User: Which surface of the target does this minibinder cover? The target is a DUF3892 domain-containing protein from Vagococcus, possibly just one domain of it.

Target: MFERITAIRVRRSKQPVVDDIFEIRLANEEVQSTNYVIQSLELGVVYYFYNQSGSVIKVIARHPIYKNPYICSEENDGVSDELLVLPRF

Starting binder: MARRRRRRLSRRERRELRRALRQIRRAKRRVRRRFKRRYRAVKRAGGPLSKAIRTAIVEVSWRVLKGLFRLERRIRRLLQ

The predicted pose of the binder on its target:
Amino acid sequence: MFERITAIRVRRSKQPVVDDIFEIRLANEEVQSTNYVIQSLELGVVYYFYNQSGSVIKVIARHPIYKNPYICSEENDGVSDELLVLPRF
Amino acid sequence: MARRRRRRLSRRERRELRRALRQIRRAKRRVRRRFKRRYRAVKRAGGPLSKAIRTAIVEVSWRVLKGLFRLERRIRRLLQ
Repeated sequence: MFERITAIRVRRSKQPVVDDIFEIRLANEEVQSTNYVIQSLELGVVYYFYNQSGSVIKVIARHPIYKNPYICSEENDGVSDELLVLPRF
Repeated sequence: MARRRRRRLSRRERRELRRALRQIRRAKRRVRRRFKRRYRAVKRAGGPLSKAIRTAIVEVSWRVLKGLFRLERRIRRLLQ
């Protein structure tokens, strides 16, 4: 089962990173917290978004040892993430 | 300085722990399968309570799955 992300909420920061995302909005306008998304990802829900080129990018959860879990693009290189380019709401 | 003696697992004990890991993997698959069935059914039905019901399904299912992950990690640590 698939959920399309269309917008994000990011904590205020001069240079936001994916760790700063705390909510997402789906194509059906439903709002979900990052914690809910992470739990759903672990249970087998697939989240994705369209990048600026129109390509489908999967979203994954990361579970660092000494930090709170966060969501990011599957192909994140740690410097930039196309998930952060999504509209804010 | 207190002396700590490290207990080695017997061959039988290691086999039992590996069997337990297989059972945990099966249980995780069962949790995810049941979750997907319930989540999909509620989403397909829709309605004003859809999000609330799906939230409850996620929270309950995650609690079970999280417990299985914790047990799995403990067993893997013993086998190292």

Advisor: Two binder helices cover a target helix bearing Tyr36, Gln39, Glu42 and Leu43, the following loop with Gly44 and Val45, and nearby Met1, Glu3, Glu30 and Val31. All structures and outcomes here are computed, not measured, with each effect judged by comparing modelled interfaces.

User: The first step swaps the binder's lysine 36 to tyrosine and valine 58 to phenylalanine. What happens?

Advisor: Lys36 rests on the target's Gly44, and Val58 on its Tyr36 and Gln39. The result is a large predicted loss, with no reliable placement of the binder. Two new rings may crowd the interface.

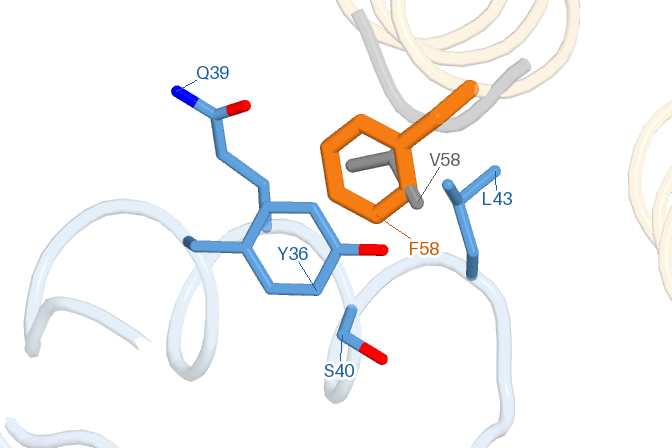
Valine 58 to phenylalanine near target Tyr36, Gln39 and Leu43, with the old side chain gray, the new orange and target residues blue. Only one of the repeated predictions is pictured each time, with dashes for its possible hydrogen bonds; the text goes by what most predictions agree on, which may be fewer bonds.

User: What about tyrosine 39 to methionine, arginine 54 to lysine and threonine 55 to tryptophan?

Advisor: These touch the target's Met1, Glu30 and Tyr36 respectively, Arg54 through a salt bridge. Predicted affinity decreases sharply, and the docking becomes uncertain. Lysine keeps the charge, so I suspect the lost ring or added bulk.

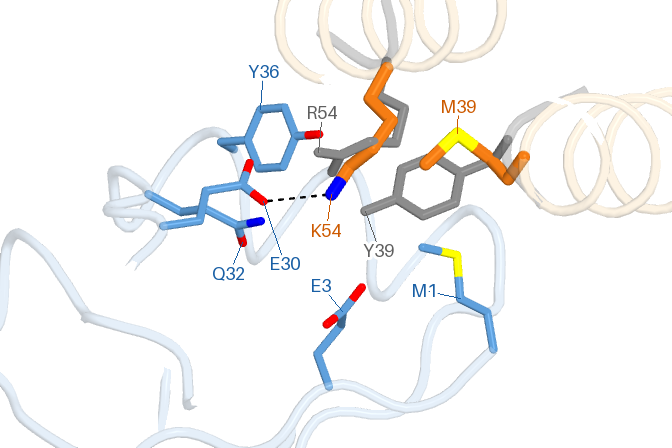
Tyrosine 39 to methionine and arginine 54 to lysine, with target Met1, Glu3 and Glu30.

User: And phenylalanine 35 to alanine with valine 58 to alanine?

Advisor: Phe35 covers the target's Leu43 and Val45, while Val58 meets its helix. This variant is far inferior by the score. The binder shifts, putting Ala35 on target Phe2 and leaving Ala58 only grazing the surface. The original arrangement probably needs the hydrophobic bulk removed here.

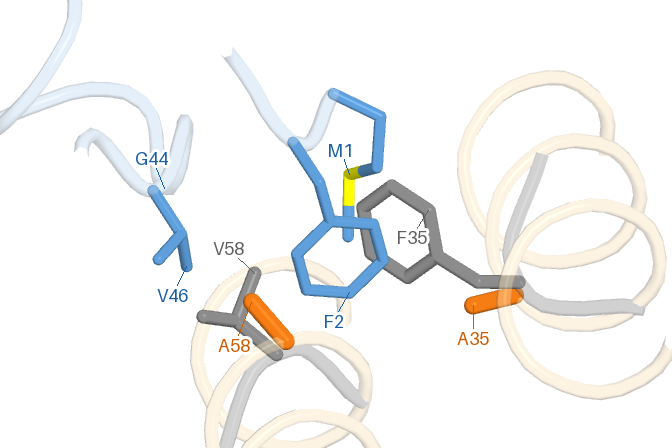
Valine 58 and phenylalanine 35 to alanine near target Met1, Phe2, Gly44 and Val46, with the old binder overlaid on the new pose.

User: How do tyrosine 39 to isoleucine and tryptophan 62 to glutamate fare?

Advisor: Tyr39 lies against target Met1, and Trp62 across target Gln39 and Glu42. The predicted loss is large, and no dependable pose emerges. Both rings are gone, and the new glutamate may repel Glu42.

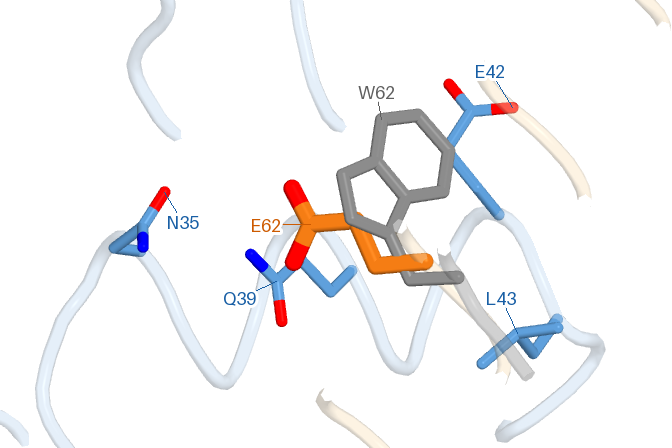
Tryptophan 62 to glutamate near target Gln39 and Glu42, overlaid on the earlier pose.

User: Next, phenylalanine 35 to leucine and serine 61 to methionine?

Advisor: Both original residues touch target Leu43, and Phe35 also reaches Val45. Predicted affinity decreases steeply, leaving the binder's position unresolved. Leucine may not replace the ring's broad face, though methionine could also be responsible.

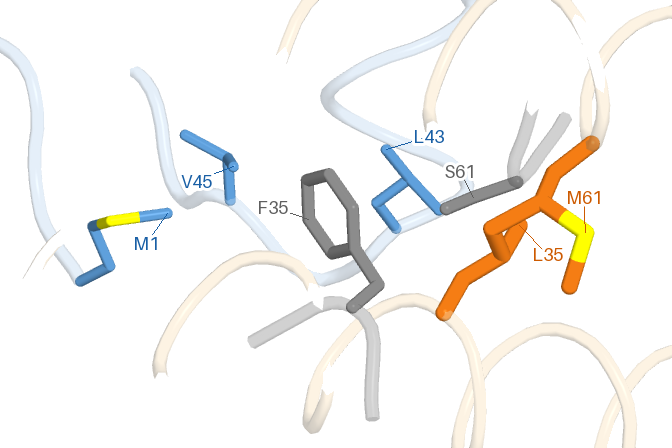
Phenylalanine 35 to leucine and serine 61 to methionine, with target Leu43 and Val45.

User: What of lysine 36 to valine, serine 61 to phenylalanine and tryptophan 62 to glutamine?

Advisor: On the target, Lys36 meets Gly44, Ser61 meets Leu43, and Trp62 covers Gln39 and Glu42. By the score, this is much inferior, with no trustworthy pose. Removing tryptophan's wide surface is one plausible cause.

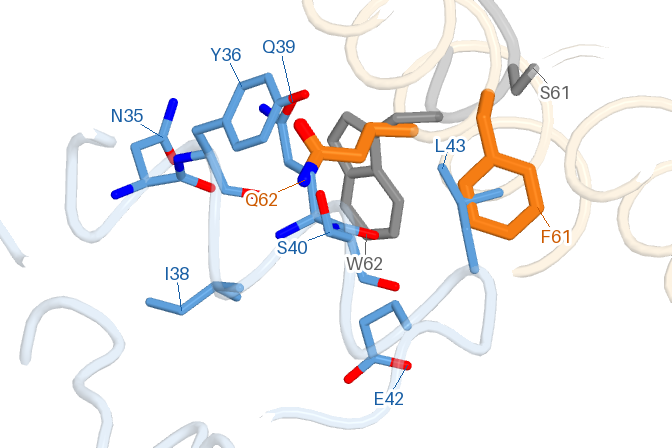
Tryptophan 62 to glutamine and serine 61 to phenylalanine near target Gln39, Glu42 and Leu43, overlaid on the earlier pose.

User: Suppose we swap phenylalanine 35 to tyrosine, threonine 55 to tyrosine and valine 58 to methionine?

Advisor: Phe35 sits on the target's hydrophobic Leu43 and Val45, and the other two flank its Tyr36. A heavy predicted loss follows, without a settled complex. All three side chains grow, perhaps beyond the space available.

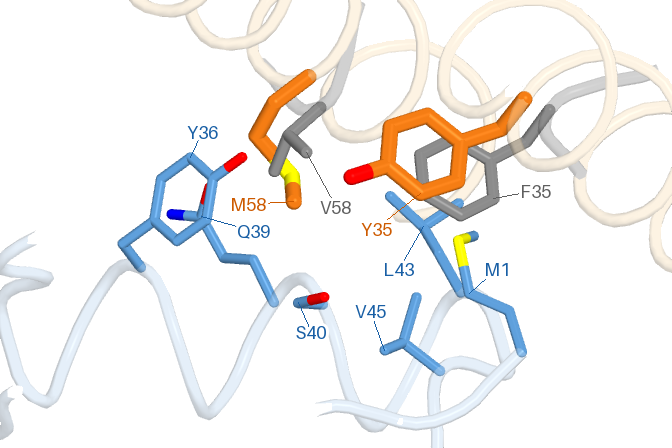
Valine 58 to methionine and phenylalanine 35 to tyrosine, with target Tyr36, Leu43 and Val45.

User: And valine 31 to phenylalanine, phenylalanine 35 to lysine and tyrosine 39 to methionine?

Advisor: Val31 only brushes target Leu43, while Phe35 packs against it and Tyr39 against target Met1. Predicted affinity decreases greatly, and the pose is uncertain. Putting lysine's charge on a hydrophobic patch is probably costly.

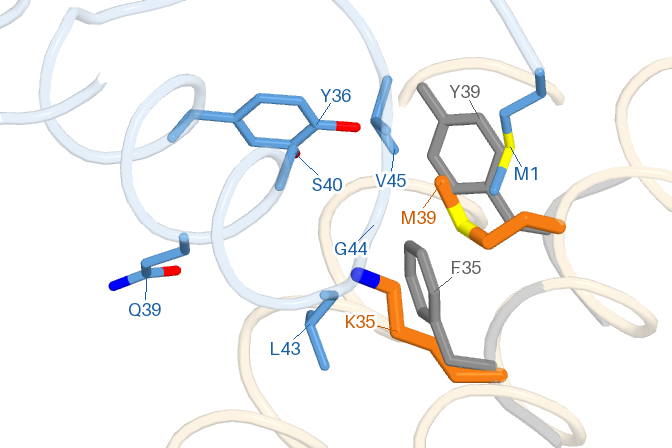
Tyrosine 39 to methionine and phenylalanine 35 to lysine near target Met1, Leu43 and Val45, overlaid on the earlier pose.

User: What do serine 61 to tyrosine and phenylalanine 69 to tyrosine do?

Advisor: Ser61 touches target Leu43, and Phe69 hardly reaches target Glu42. The pair brings a predicted gain and becomes the current lead. Tyr61 offers Leu43 a broader surface, and Tyr69 hydrogen-bonds to Glu42. Either could help. Since Tyr61 fits, size at 61 alone seems unlikely to explain the earlier losses.

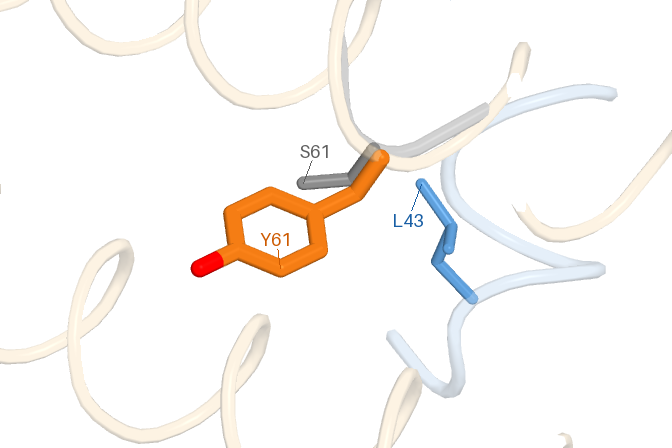
Serine 61 to tyrosine beside target Leu43.

User: From there, lysine 36 to arginine, lysine 51 to glutamine and tyrosine 69 to isoleucine?

Advisor: Lys36 now rests on target Met1. Lys51 packs against target Glu30 and hydrogen-bonds to the backbone of Val31, while Tyr69 has its bond to Glu42. The variant is superior by the score, so all three swaps join the current lead.

Arg36 and Gln51 keep their predecessors' contacts, Ile69 loses the hydrogen bond, and binder Tyr39 gains contact with target Val45. These changes don't clearly explain the gain, but the bond at 69 appears dispensable.

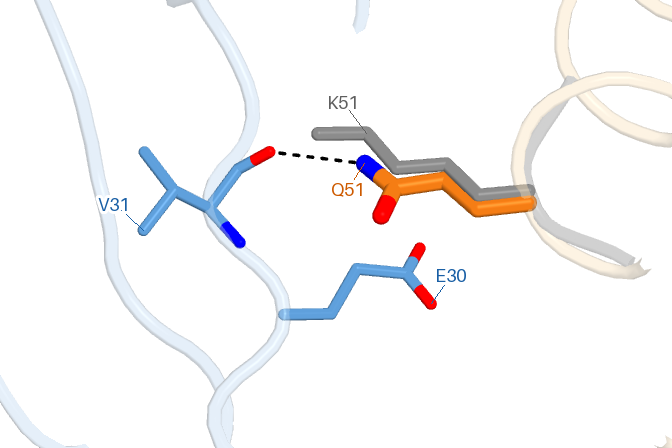
Lysine 51 to glutamine beside target Glu30 and Val31.

User: How about arginine 32 to aspartate and valine 58 to leucine?

Advisor: Arg32 hydrogen-bonds to the backbone of target Glu42 and packs on Leu43. Val58 here touches target Tyr36 and Leu43. Predicted affinity decreases drastically, with no convincing pose. Aspartate cannot donate that bond and brings negative charge near Glu42, while leucine may fit poorly.

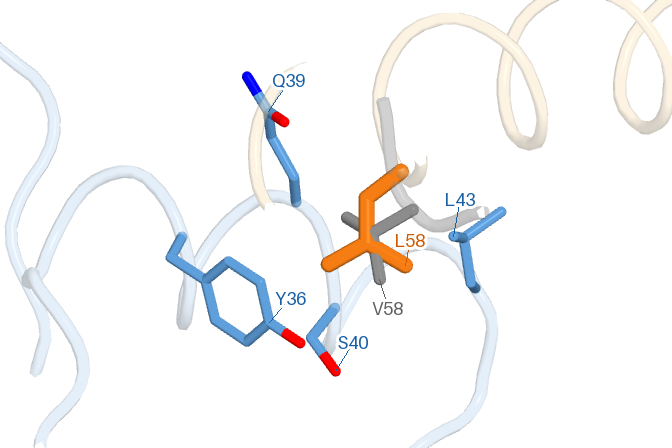
Valine 58 to leucine near target Tyr36, Gln39 and Leu43.

User: And arginine 36 to leucine with glutamate 59 to glutamine?

Advisor: Arg36 leans on target Met1, and Glu59 has no lasting target contact. Predicted affinity increases, making this the current lead. Leu36 settles on the target's Gly44 and Val45, and binder Lys43 picks up Met1. Leucine plausibly suits that nonpolar loop. Gln59 still makes no stable contact, though removing a negative charge near an acidic surface could contribute.

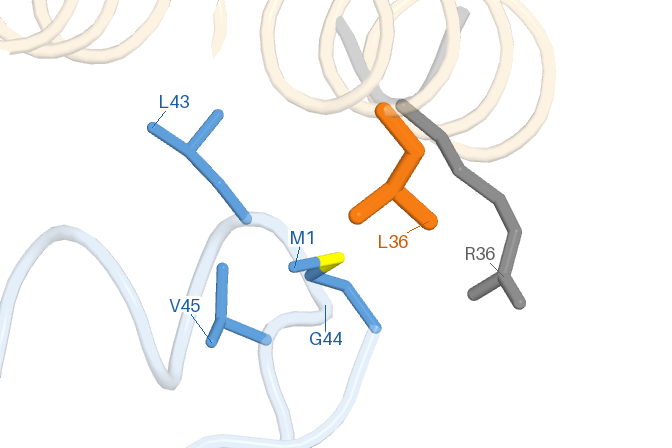
Arginine 36 to leucine, with target Met1, Gly44 and Val45.

User: What follows from leucine 36 to glutamine and valine 58 to alanine?

Advisor: Leu36 covers target Gly44 and Val45, and Val58 touches target Tyr36. Against the current lead, the predicted loss is large. Gln36 meets the target's Met1 and Gly44 and hydrogen-bonds to its Leu43 backbone, Ala58 still touches Tyr36, and binder Arg32 gains a salt bridge to Glu42. However, binder Lys43 leaves Met1 and Tyr61 leaves Leu43. The new polar bonds apparently cannot make up for reduced packing.

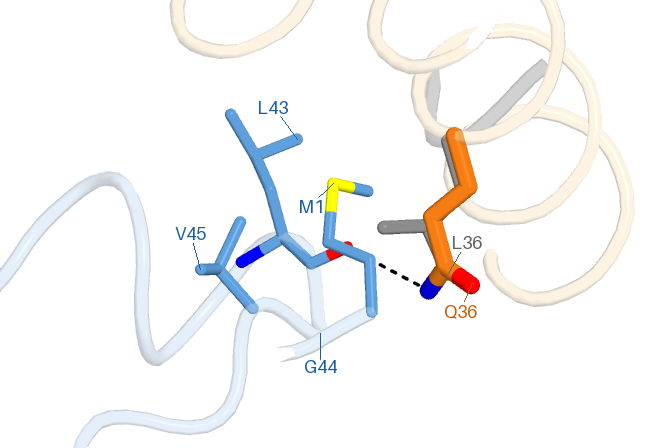
Leucine 36 to glutamine, with target Met1, Leu43, Gly44 and Val45.

User: Then phenylalanine 35 to leucine, tyrosine 39 to alanine and leucine 65 to phenylalanine?

Advisor: On the target, Phe35 covers Leu43 and Val45, Tyr39 touches Met1 and hydrogen-bonds to Glu3, and Leu65 meets Glu42 and Leu43. The combination is far inferior by the score and lacks a reliable pose. It may leave gaps along the first helix while crowding the second.

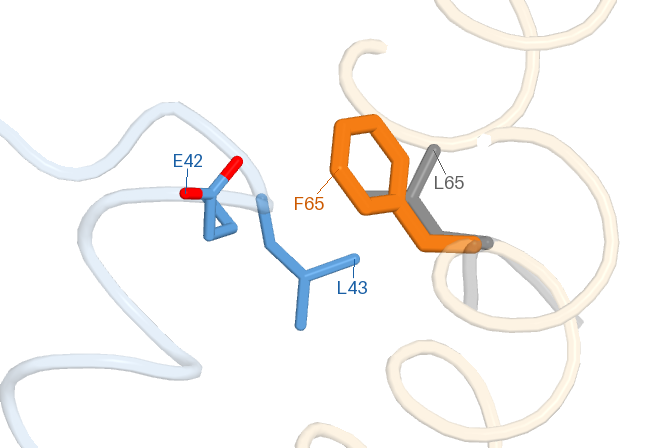
Leucine 65 to phenylalanine near target Glu42 and Leu43, overlaid on the earlier pose.

User: What about arginine 32 to valine, phenylalanine 35 to tryptophan and valine 58 to phenylalanine?

Advisor: Arg32 holds the target's Glu42 backbone, Phe35 its Leu43 and Val45, and Val58 its Tyr36. There is a severe predicted loss, and the docking is unclear. Valine cannot make arginine's hydrogen bond, and the larger rings may not fit.

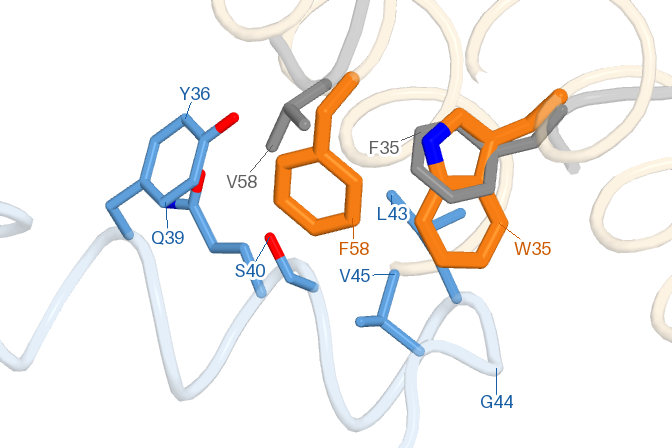
Valine 58 to phenylalanine and phenylalanine 35 to tryptophan near target Tyr36, Leu43 and Val45, overlaid on the earlier pose.

User: And leucine 36 to methionine with lysine 43 to tyrosine?

Advisor: Leu36 lies on target Gly44 and Val45, while Lys43 touches target Met1 and forms a salt bridge with Glu3. Predicted affinity is essentially unchanged, so the current lead stays. Met36 keeps both loop contacts and adds Met1. Tyr43 keeps Met1 but loses the bridge, and binder Arg40 loses its Met1 contact. Either the bridge matters little or new packing offsets it.

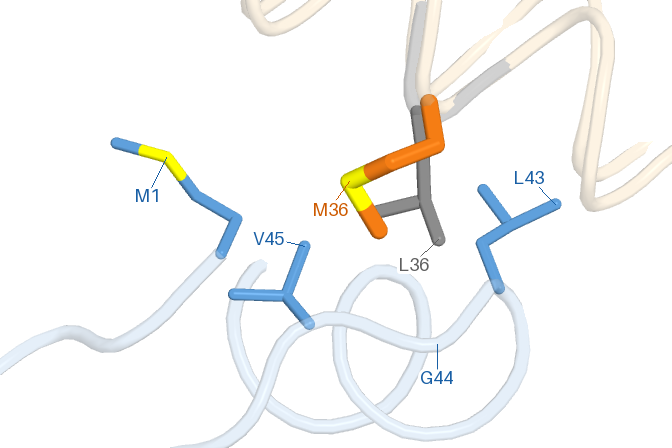
Leucine 36 to methionine, with target Met1, Gly44 and Val45.

User: How do leucine 36 to lysine and leucine 65 to valine compare?

Advisor: Leu36 covers the target's Gly44 and Val45, and Leu65 its Glu42 and Leu43. They are inferior by the score. Lys36 moves to target Met1 and Leu43, and Val65 loses steady contact. Binder Phe35 leaves Leu43 and Val45, and Tyr39 loses its bond to Glu3. New contacts, including a salt bridge from binder Lys28 to target Glu42, seem not to repay the lost packing.

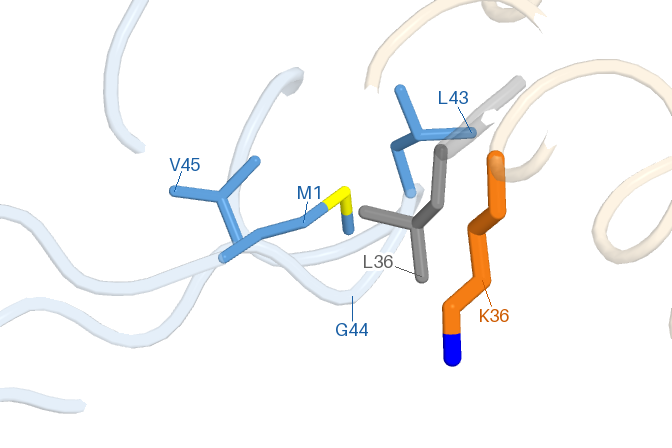
Leucine 36 to lysine, with target Met1, Leu43, Gly44 and Val45.

User: Which design is best overall?

Advisor: The current lead, carrying Leu36, Gln51, Gln59, Tyr61 and Ile69. It is far superior to the start by the score, and its interface is confidently predicted.

Final binder: MARRRRRRLSRRERRELRRALRQIRRAKRRVRRRFLRRYRAVKRAGGPLSQAIRTAIVQVYWRVLKGLIRLERRIRRLLQ

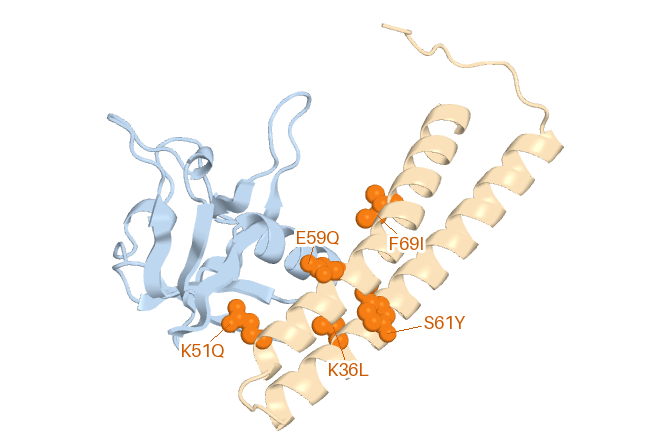
The final complex, with the target pale blue, the binder pale orange and side chains that differ from the start as orange spheres.

User: So what does this target want from a binder?

Advisor: The predictions favor hydrophobic cover over the target's Leu43, Gly44 and Val45, supplied by binder Phe35, Tyr61, Leu65 and a leucine, or perhaps methionine, at 36. Compact Val58 and Thr55 meet target Tyr36, broad Trp62 spans Gln39 and Glu42, and Tyr39 covers Met1 while bonding to Glu3. Around these, binder Arg32 and Gln51 hydrogen-bond to the target's backbone, and Arg54 pairs with Glu30.

They disfavor resizing binder positions 35 and 58, removing the rings at 39 and 62, placing acids near target Glu42, and trading packing for polar bonds. Every swap comes with others, so these preferences for single positions remain inferences.